A binder for this bacterial PAS domain-containing protein faces a chemically mixed site. Its strands expose mostly nonpolar side chains, while the neighbouring helix and loops mingle greasy, aromatic and charged groups. The problem is to cover the nonpolar surface without crowding it or stranding polar groups away from water. Every structure and every change in binding described here is a computed prediction, unconfirmed by measurement.

Target sequence: MDKPPSLGSVSTLPRRSATPASDYRRMVEAVEDYAIFMLDANGVILSWNRGAQRLKAYEADEIIGRHFSIFYPPELLARRWPEHELAVAVQVGKYEEEGWRLRKDGTRFWASVIITRIDGDQGQVLGFVKVTRDLTERQR

Starting binder, a 79-residue minibinder: SSRPSVKEYLKLEFKAIAVVIKILAKDSDNEDEVEKAMEKFPPELDDLFSGFDPDNKEDEKKLQKLFFKFVEKIFEILS

A model of the two together, with the target as the first chain:
């Protein structure tokens, strides 16, 4: 693993006995319970954590470079919902909702979605970070 | 409509992780302690980015080490 650590992935930094392993492992597991990825300003996927792989079933090398709208059901695409979410995040700084999203195999899951705008040094929109959590086990 | 530069990508990544940490801290009721820890490191990150040469692997290694140290500190609080 030669690349720098990406958002939400600290599992590439094995700890062999320098710190309490149980505390570090619990935090890594909590990150794995969330699908976390970055988007550029146009909604193109820049990173993909372990939780995103587990939830959405795409591997990083097949999804990085794709537009995040691939996770949306056709009825939301027809309403231009991915564009709406980014527009709100640009306007307000954050977008938050619950809604249906798709795994790679086309199955649906009920998701908690938070999209946060990230600014560059001159106040321009540099990109976004999207944090998604599967709520299917919670009573809908 | 251009790709972010290597410097912009790294800044995006660090800021995105700060957002993620705040979200995780809110779920764990450690928000205040995490926020205090995050205030300690932002100036060091900005200083490093101001002098960062993306073609210099030693600068990249310094950024990775500082980033890992920062993330480890935050996750220690969240544990």
């Amino acid at each position: 693993m030669d690349k720098p650590p990406s958002l939400g992935s600290v599992s590439t930094l094995p700890r062999r006995s320098a710190t309490p392993a149980s505390d570090y492992r619990r935090m890594v597991e909590a990150v794995e319970d969330y699908a976390i990825f970055m988007l550029d300003a146009n909604g193109v996927i820049l990173s993909w954590n372990r939780g995103a792989q587990r939830l959405k079933a795409y591997e990083a090398d097949e999804i990085i470079g794709r537009h995040f709208s691939i996770f949306y059901p056709p009825e939301l695409l027809a309403r231009r919902w991915p564009e709406h979410e980014l527009a709100v995040a640009v306007q307000v700084g954050k977008y938050e909702e619950e809604g249906w999203r798709l795994r790679k195999d086309g199955t649906r899951f009920w998701a908690s979605v938070i999209i946060t705008r990230i600014d560059g040094d001159q106040g321009q929109v540099l990109g976004f970070v999207k944090v998604t959590r599967d709520l299917t086990e919670r009573q809908r | 409509s251009s790709r972010p530069s290597v410097k912009e990508y790294l800044k995006l990544e660090f800021k995105a992780i700060a957002v993620v940490i705040k979200i995780l801290a809110k779920d764990s009721d450690n928000e205040d302690e995490v926020e205090k820890a995050m205030e300690k490191f932002p100036p060091e990150l900005d200083d490093l980015f101001s002098g960062f040469d993306p073609d210099n692997k030693e600068d990249e290694k310094k950024l990775q080490k500082l980033f890992f140290k920062f993330v480890e500190k935050i996750f220690e609080i969240l544990s």

The binder lays helix 1 across the target's strands, with helix 4 making additional contacts. Each step is compared with the baseline, the best design so far.

## Step 1: Y9T, I23Y and E72Q

With Y9T, I23Y and E72Q in place, the binder is predicted to fall far below the baseline. No reliable bound structure emerges. In the baseline, Y9 rests on target M38 and L46, I23 meets target I114 and V131, and E72 has no stable partner. Shrinking one packing residue and enlarging another could each be responsible.

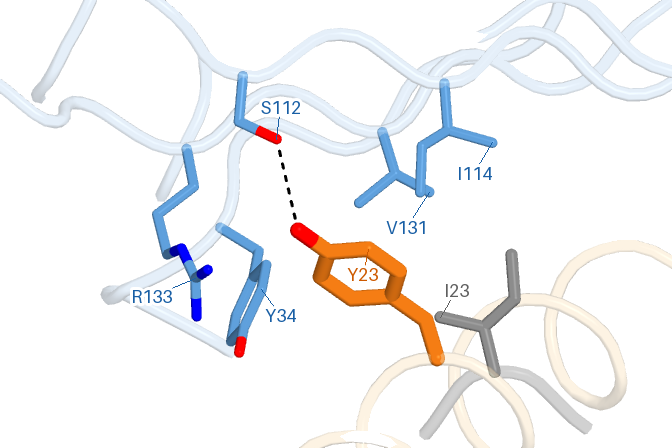
I23Y beside target Y34, I114 and V131, with the old side chain gray, the new one orange and target residues blue. Dashes in these pictures mark polar contacts in a single prediction; the description keeps to bonds found in a majority of the models.

## Step 2: L12N, E13D and E76L

If L12N, E13D and E76L are made, the binder is expected to bind much more weakly. The model cannot place it with confidence. L12 ordinarily sits among target M38, I118, L126 and G127, where a polar amide would plausibly fit poorly. However, E13, which touches target S6 and M38, is shortened too, so the cause is unresolved. E76 has no lasting contact to lose.

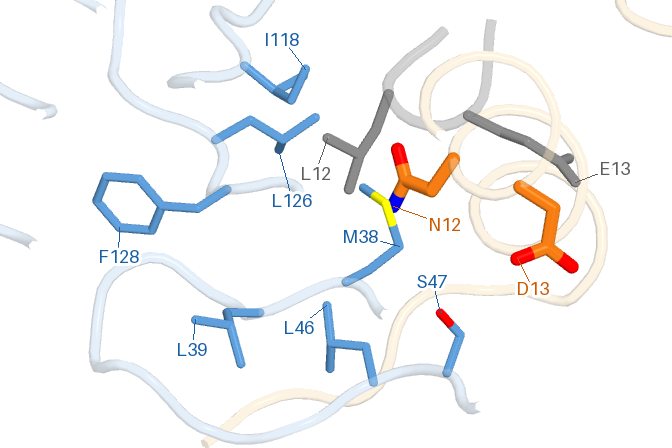
L12N and E13D near target M38, L46, I118 and L126.

## Step 3: I17G and F75H

Predicted affinity for I17G with F75H declines from the baseline. I17 gives up target L7 and F75 gives up target M27, while their replacements only graze target Y24 and V10, respectively. The binder shifts and finds other contacts, which apparently fail to repay the loss of nonpolar bulk. Glycine may also weaken helix 1.

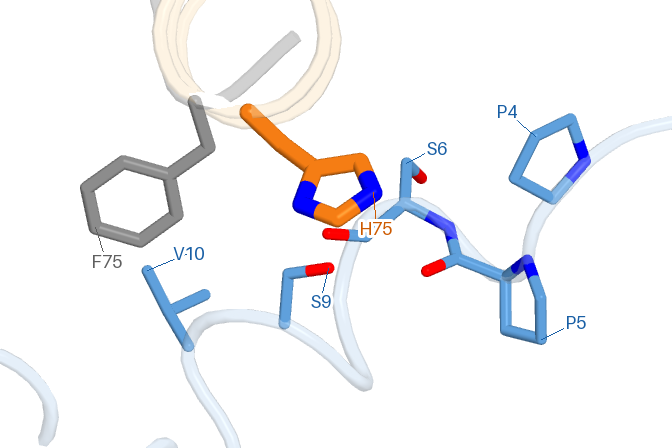
F75H near target P5, S6 and V10, with the old binder superimposed on the new pose.

## Step 4: K15R and A16V

Carrying K15R and A16V, the modelled binder appears to underperform the baseline by a wide margin. No dependable pose is found. In the baseline, K15 lies on target I118 and hydrogen-bonds to the backbone of target D119. A16 faces target M38 and V129, where a branched side chain might not fit, although this pair cannot establish that.

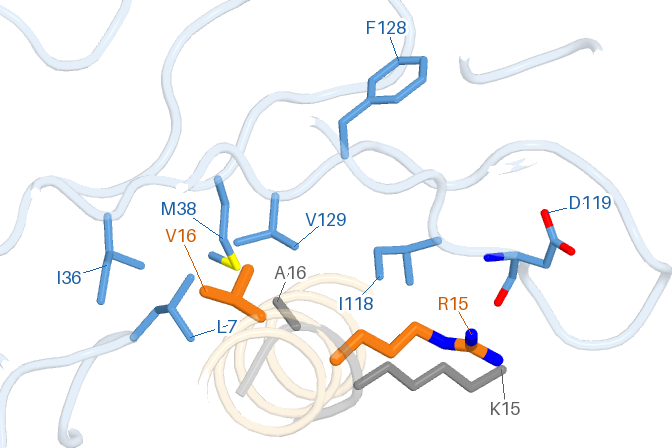
K15R and A16V near target M38, I118, D119 and V129, with the variant superimposed on the earlier pose.

## Step 5: E8L and F68Y

If E8L and F68Y are introduced, predicted binding weakens. L8 keeps the contact with target L126, but Y68 finds no steady partner where F68 touched target P5. The binder moves, and its K11 stops packing against target D121. Either substitution could drive the rearrangement.

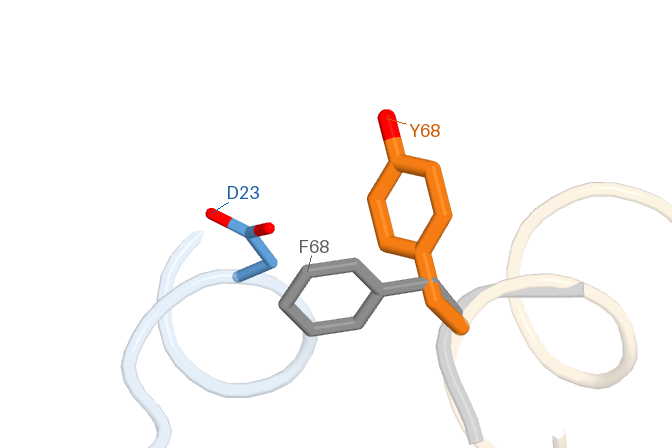
F68Y and target D23, with the old binder superimposed on the new pose.

## Step 6: L12F and K15R

Computed affinity for L12F with K15R improves on the baseline, and both are carried forward. F12 keeps the partners of leucine and adds target L46, suggesting that the ring fills this nonpolar patch more completely. R15 preserves the lysine's contacts and forms a salt bridge with target D121.

In the shifted pose, binder Y9 leaves target M38 and L46, while binder E8 and E13 hydrogen-bond to target Q124 and Y24, respectively. The credit cannot be divided, but tolerance of R15 here points to A16V as the likelier liability in step 4.

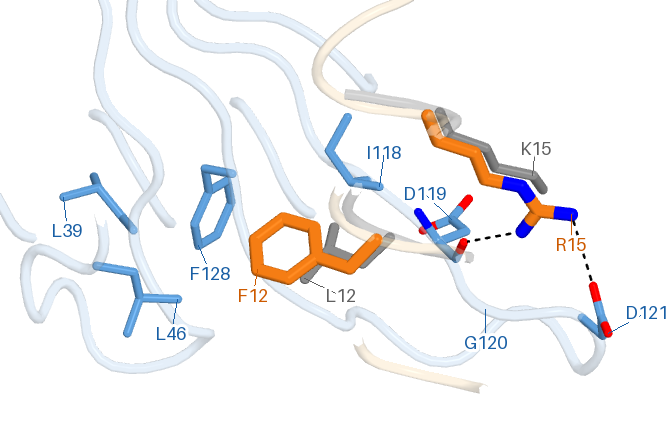
L12F and K15R near target L46, I118, D119 and D121, with the old binder superimposed on the new pose.

## Step 7: F75Y

With F75Y, the binder is predicted to underperform the baseline. F75 now lies against target M27, V28 and V31, whereas tyrosine holds no consistent contact. The binder shifts, and helix 1 loses contacts with target Y24 and V28. This nonpolar patch probably accommodates a hydroxyl poorly, a reading consistent with the polar histidine of step 3.

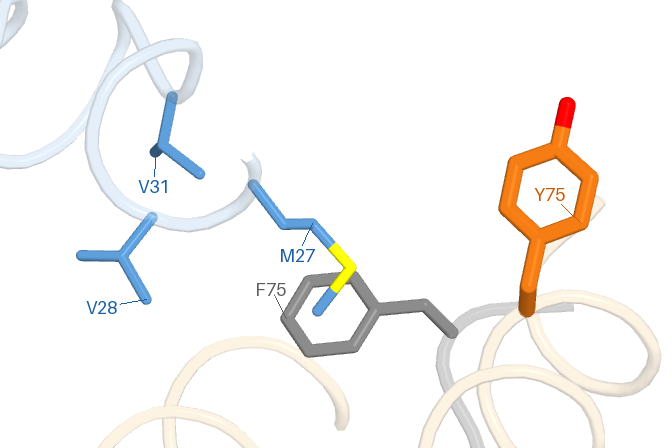
F75Y beside target M27, V28 and V31.

## Step 8: I23A

If I23A is made, the binder is expected to bind far less well. Alanine reaches target V131 but no longer I114. The pose changes, and a new salt bridge from binder K26 to target E96 comes at the expense of the one from R15 to target D121. I23 seems to anchor this end of the helix.

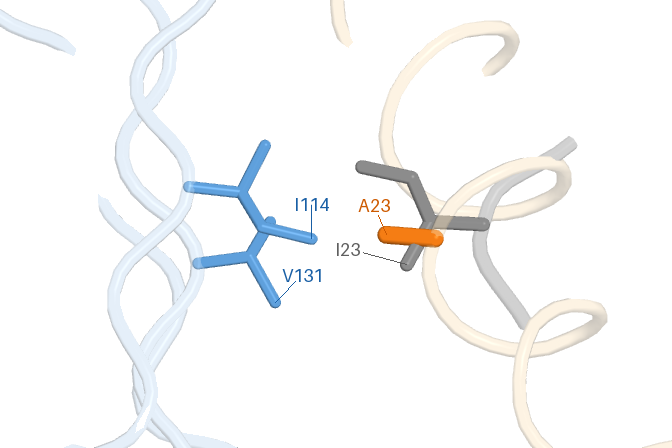
I23A beside target I114 and V131.

## Step 9: E13T

Predicted affinity for E13T falls below the baseline. E13 hydrogen-bonds to target Y24, pairs with the positive charge of target R25 and touches target M38. Threonine, short and neutral, only brushes target L7 and M38, and neighbouring contacts disappear as the binder moves. Both reach and charge probably matter.

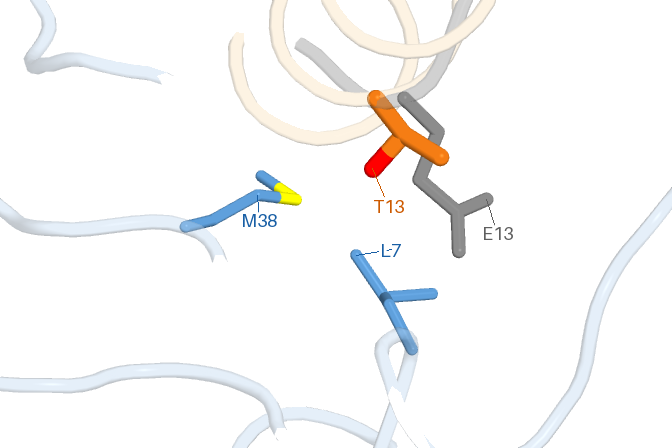
E13T near target L7 and M38, with the old binder superimposed on the new pose.

## Step 10: I23V

With I23V in place, the modelled binder appears weaker than the baseline. Valine still touches target I114 and V131, so the contacts alone do not explain the decline. Its smaller volume may loosen the packing, in keeping with the heavier penalty for alanine.

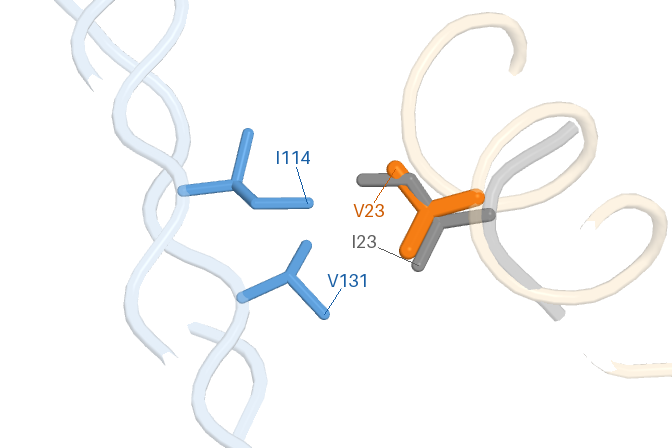
I23V beside target I114 and V131.

## Step 11: N30K

If N30K is made, the binder is predicted to bind better, and the substitution joins the baseline. Neither residue at this loop position makes a steady contact with the target, so the interface offers no explanation. An effect on overall charge or loop shape is conceivable.

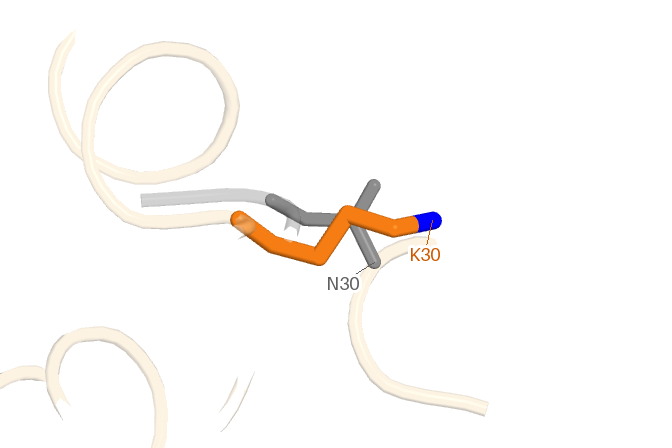
N30K, with no target residue close enough to be drawn.

## Step 12: P4R, K11I and A18V

Computed affinity for P4R, K11I and A18V together exceeds the baseline, and all are retained. R4 hydrogen-bonds to the backbone of target L126, where proline had no stable contact. I11 still packs against target D121 but cannot form the lysine's salt bridge. Binder K7 takes over that pairing, while R15 trades its own bridge for a hydrogen bond to the backbone of target G120.

Position 18 stays clear of the target. The reorganized polar network may account for the gain, but no substitution is tested alone.

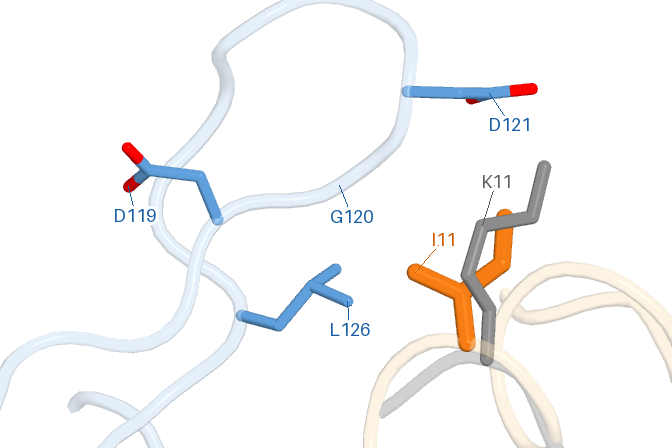
K11I beside target D119, G120, D121 and L126.

## Step 13: I17L and F68E

With I17L and F68E, the binder is predicted to underperform the baseline. Leucine only skims target Y24 and V28, against which isoleucine packs. F68 covers target D23, Y24 and M27, whereas glutamate retains only D23 and brings a like charge close to it. Poorer packing and repulsion may both contribute.

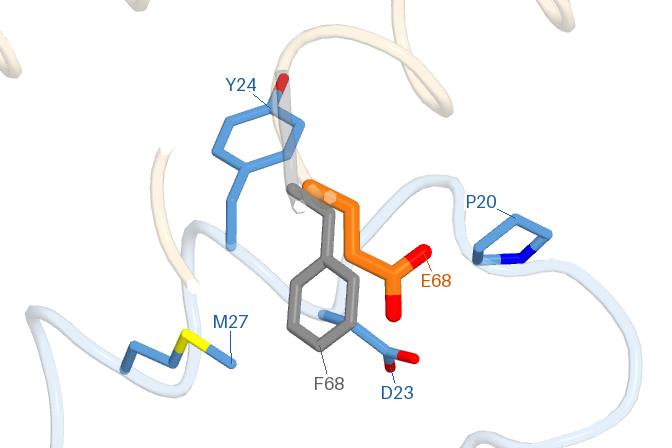
F68E near target D23, Y24 and M27.

## Step 14: A16S

If A16S is made, the binder is expected to bind about equally well, and the baseline is unchanged. Serine keeps target M38 and V129 while losing I118. Taken with step 4, this suggests that small size matters more here than strictly nonpolar character.

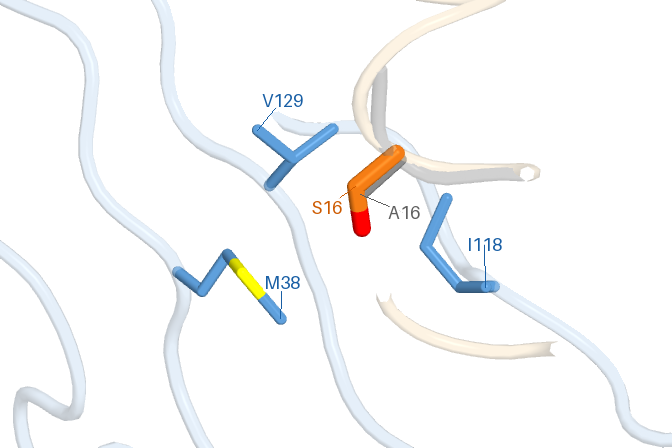
A16S beside target M38, I118 and V129.

## Step 15: E8V

Predicted affinity for E8V shows no real departure from the baseline, which retains glutamate. Valine forfeits the hydrogen bond to target Q124 but still packs on target L126, and binder I11 gains contact with target G120. The hydrogen bond seems dispensable, or else the new packing offsets it.

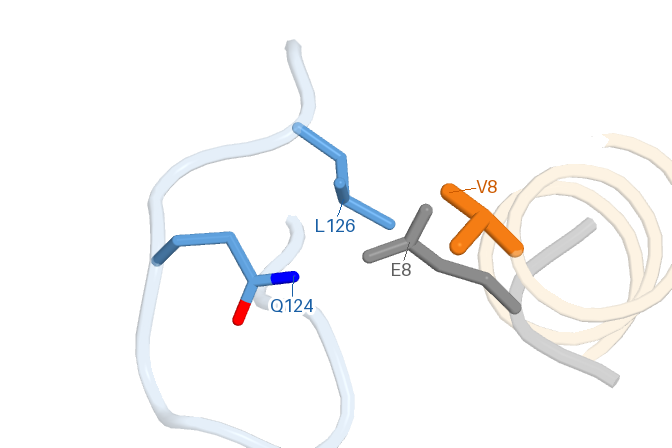
E8V beside target Q124 and L126.

## Step 16: F68E and E72D

With F68E and E72D in place, the modelled binder appears to underperform the baseline. E68 again crowds the negative charge of target D23 and gives up target Y24 and M27. Binder F14 and Q64 also lose target Y24. Position 72 only grazes target M27 with either acid, so F68E, shared with step 13, is the likelier cause.

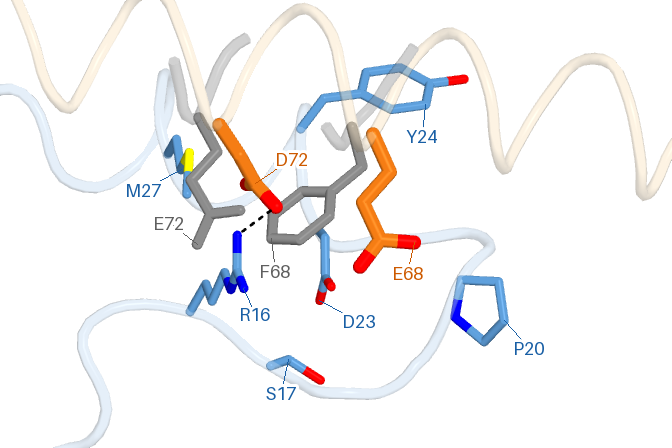
F68E and E72D near target D23, Y24 and M27.

## The resulting design

The best design emerges from step 12 and carries P4R, K11I, L12F, K15R, A18V and N30K. It is predicted to bind far better than the starting binder, through a confidently modelled interface.

Final binder: SSRRSVKEYLIFEFRAIVVVIKILAKDSDKEDEVEKAMEKFPPELDDLFSGFDPDNKEDEKKLQKLFFKFVEKIFEILS

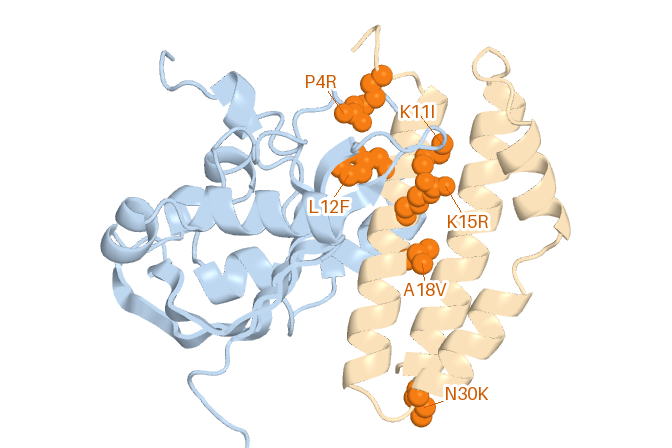
The final complex, with the target pale blue, the binder pale orange and side chains that differ from the start as orange spheres.

## What the target asks of a binder

Along the target's strands, the predictions favor nonpolar side chains of well-matched size on binder helix 1: phenylalanine at 12 against target M38, L46, I118 and L126, a small residue at 16, and isoleucine at 23 against target I114 and V131. Against the target's helix, they favor binder I17, F68 and F75, covering target Y24, M27, V28 and nearby V31.

At the margins, the models favor glutamate at binder position 13 for target Y24 and R25. Binder R4, K7 and R15 engage the target backbone and D121, although their separate contributions are unknown, and position 8 accepts glutamate or valine.

The predictions argue against shrinking binder position 23, shortening and neutralizing 13, or adding a hydroxyl at 75. With less certainty, because these substitutions came in combinations, they also disfavor a polar residue at 12, branching at 16 and an acid at 68, beside target D23.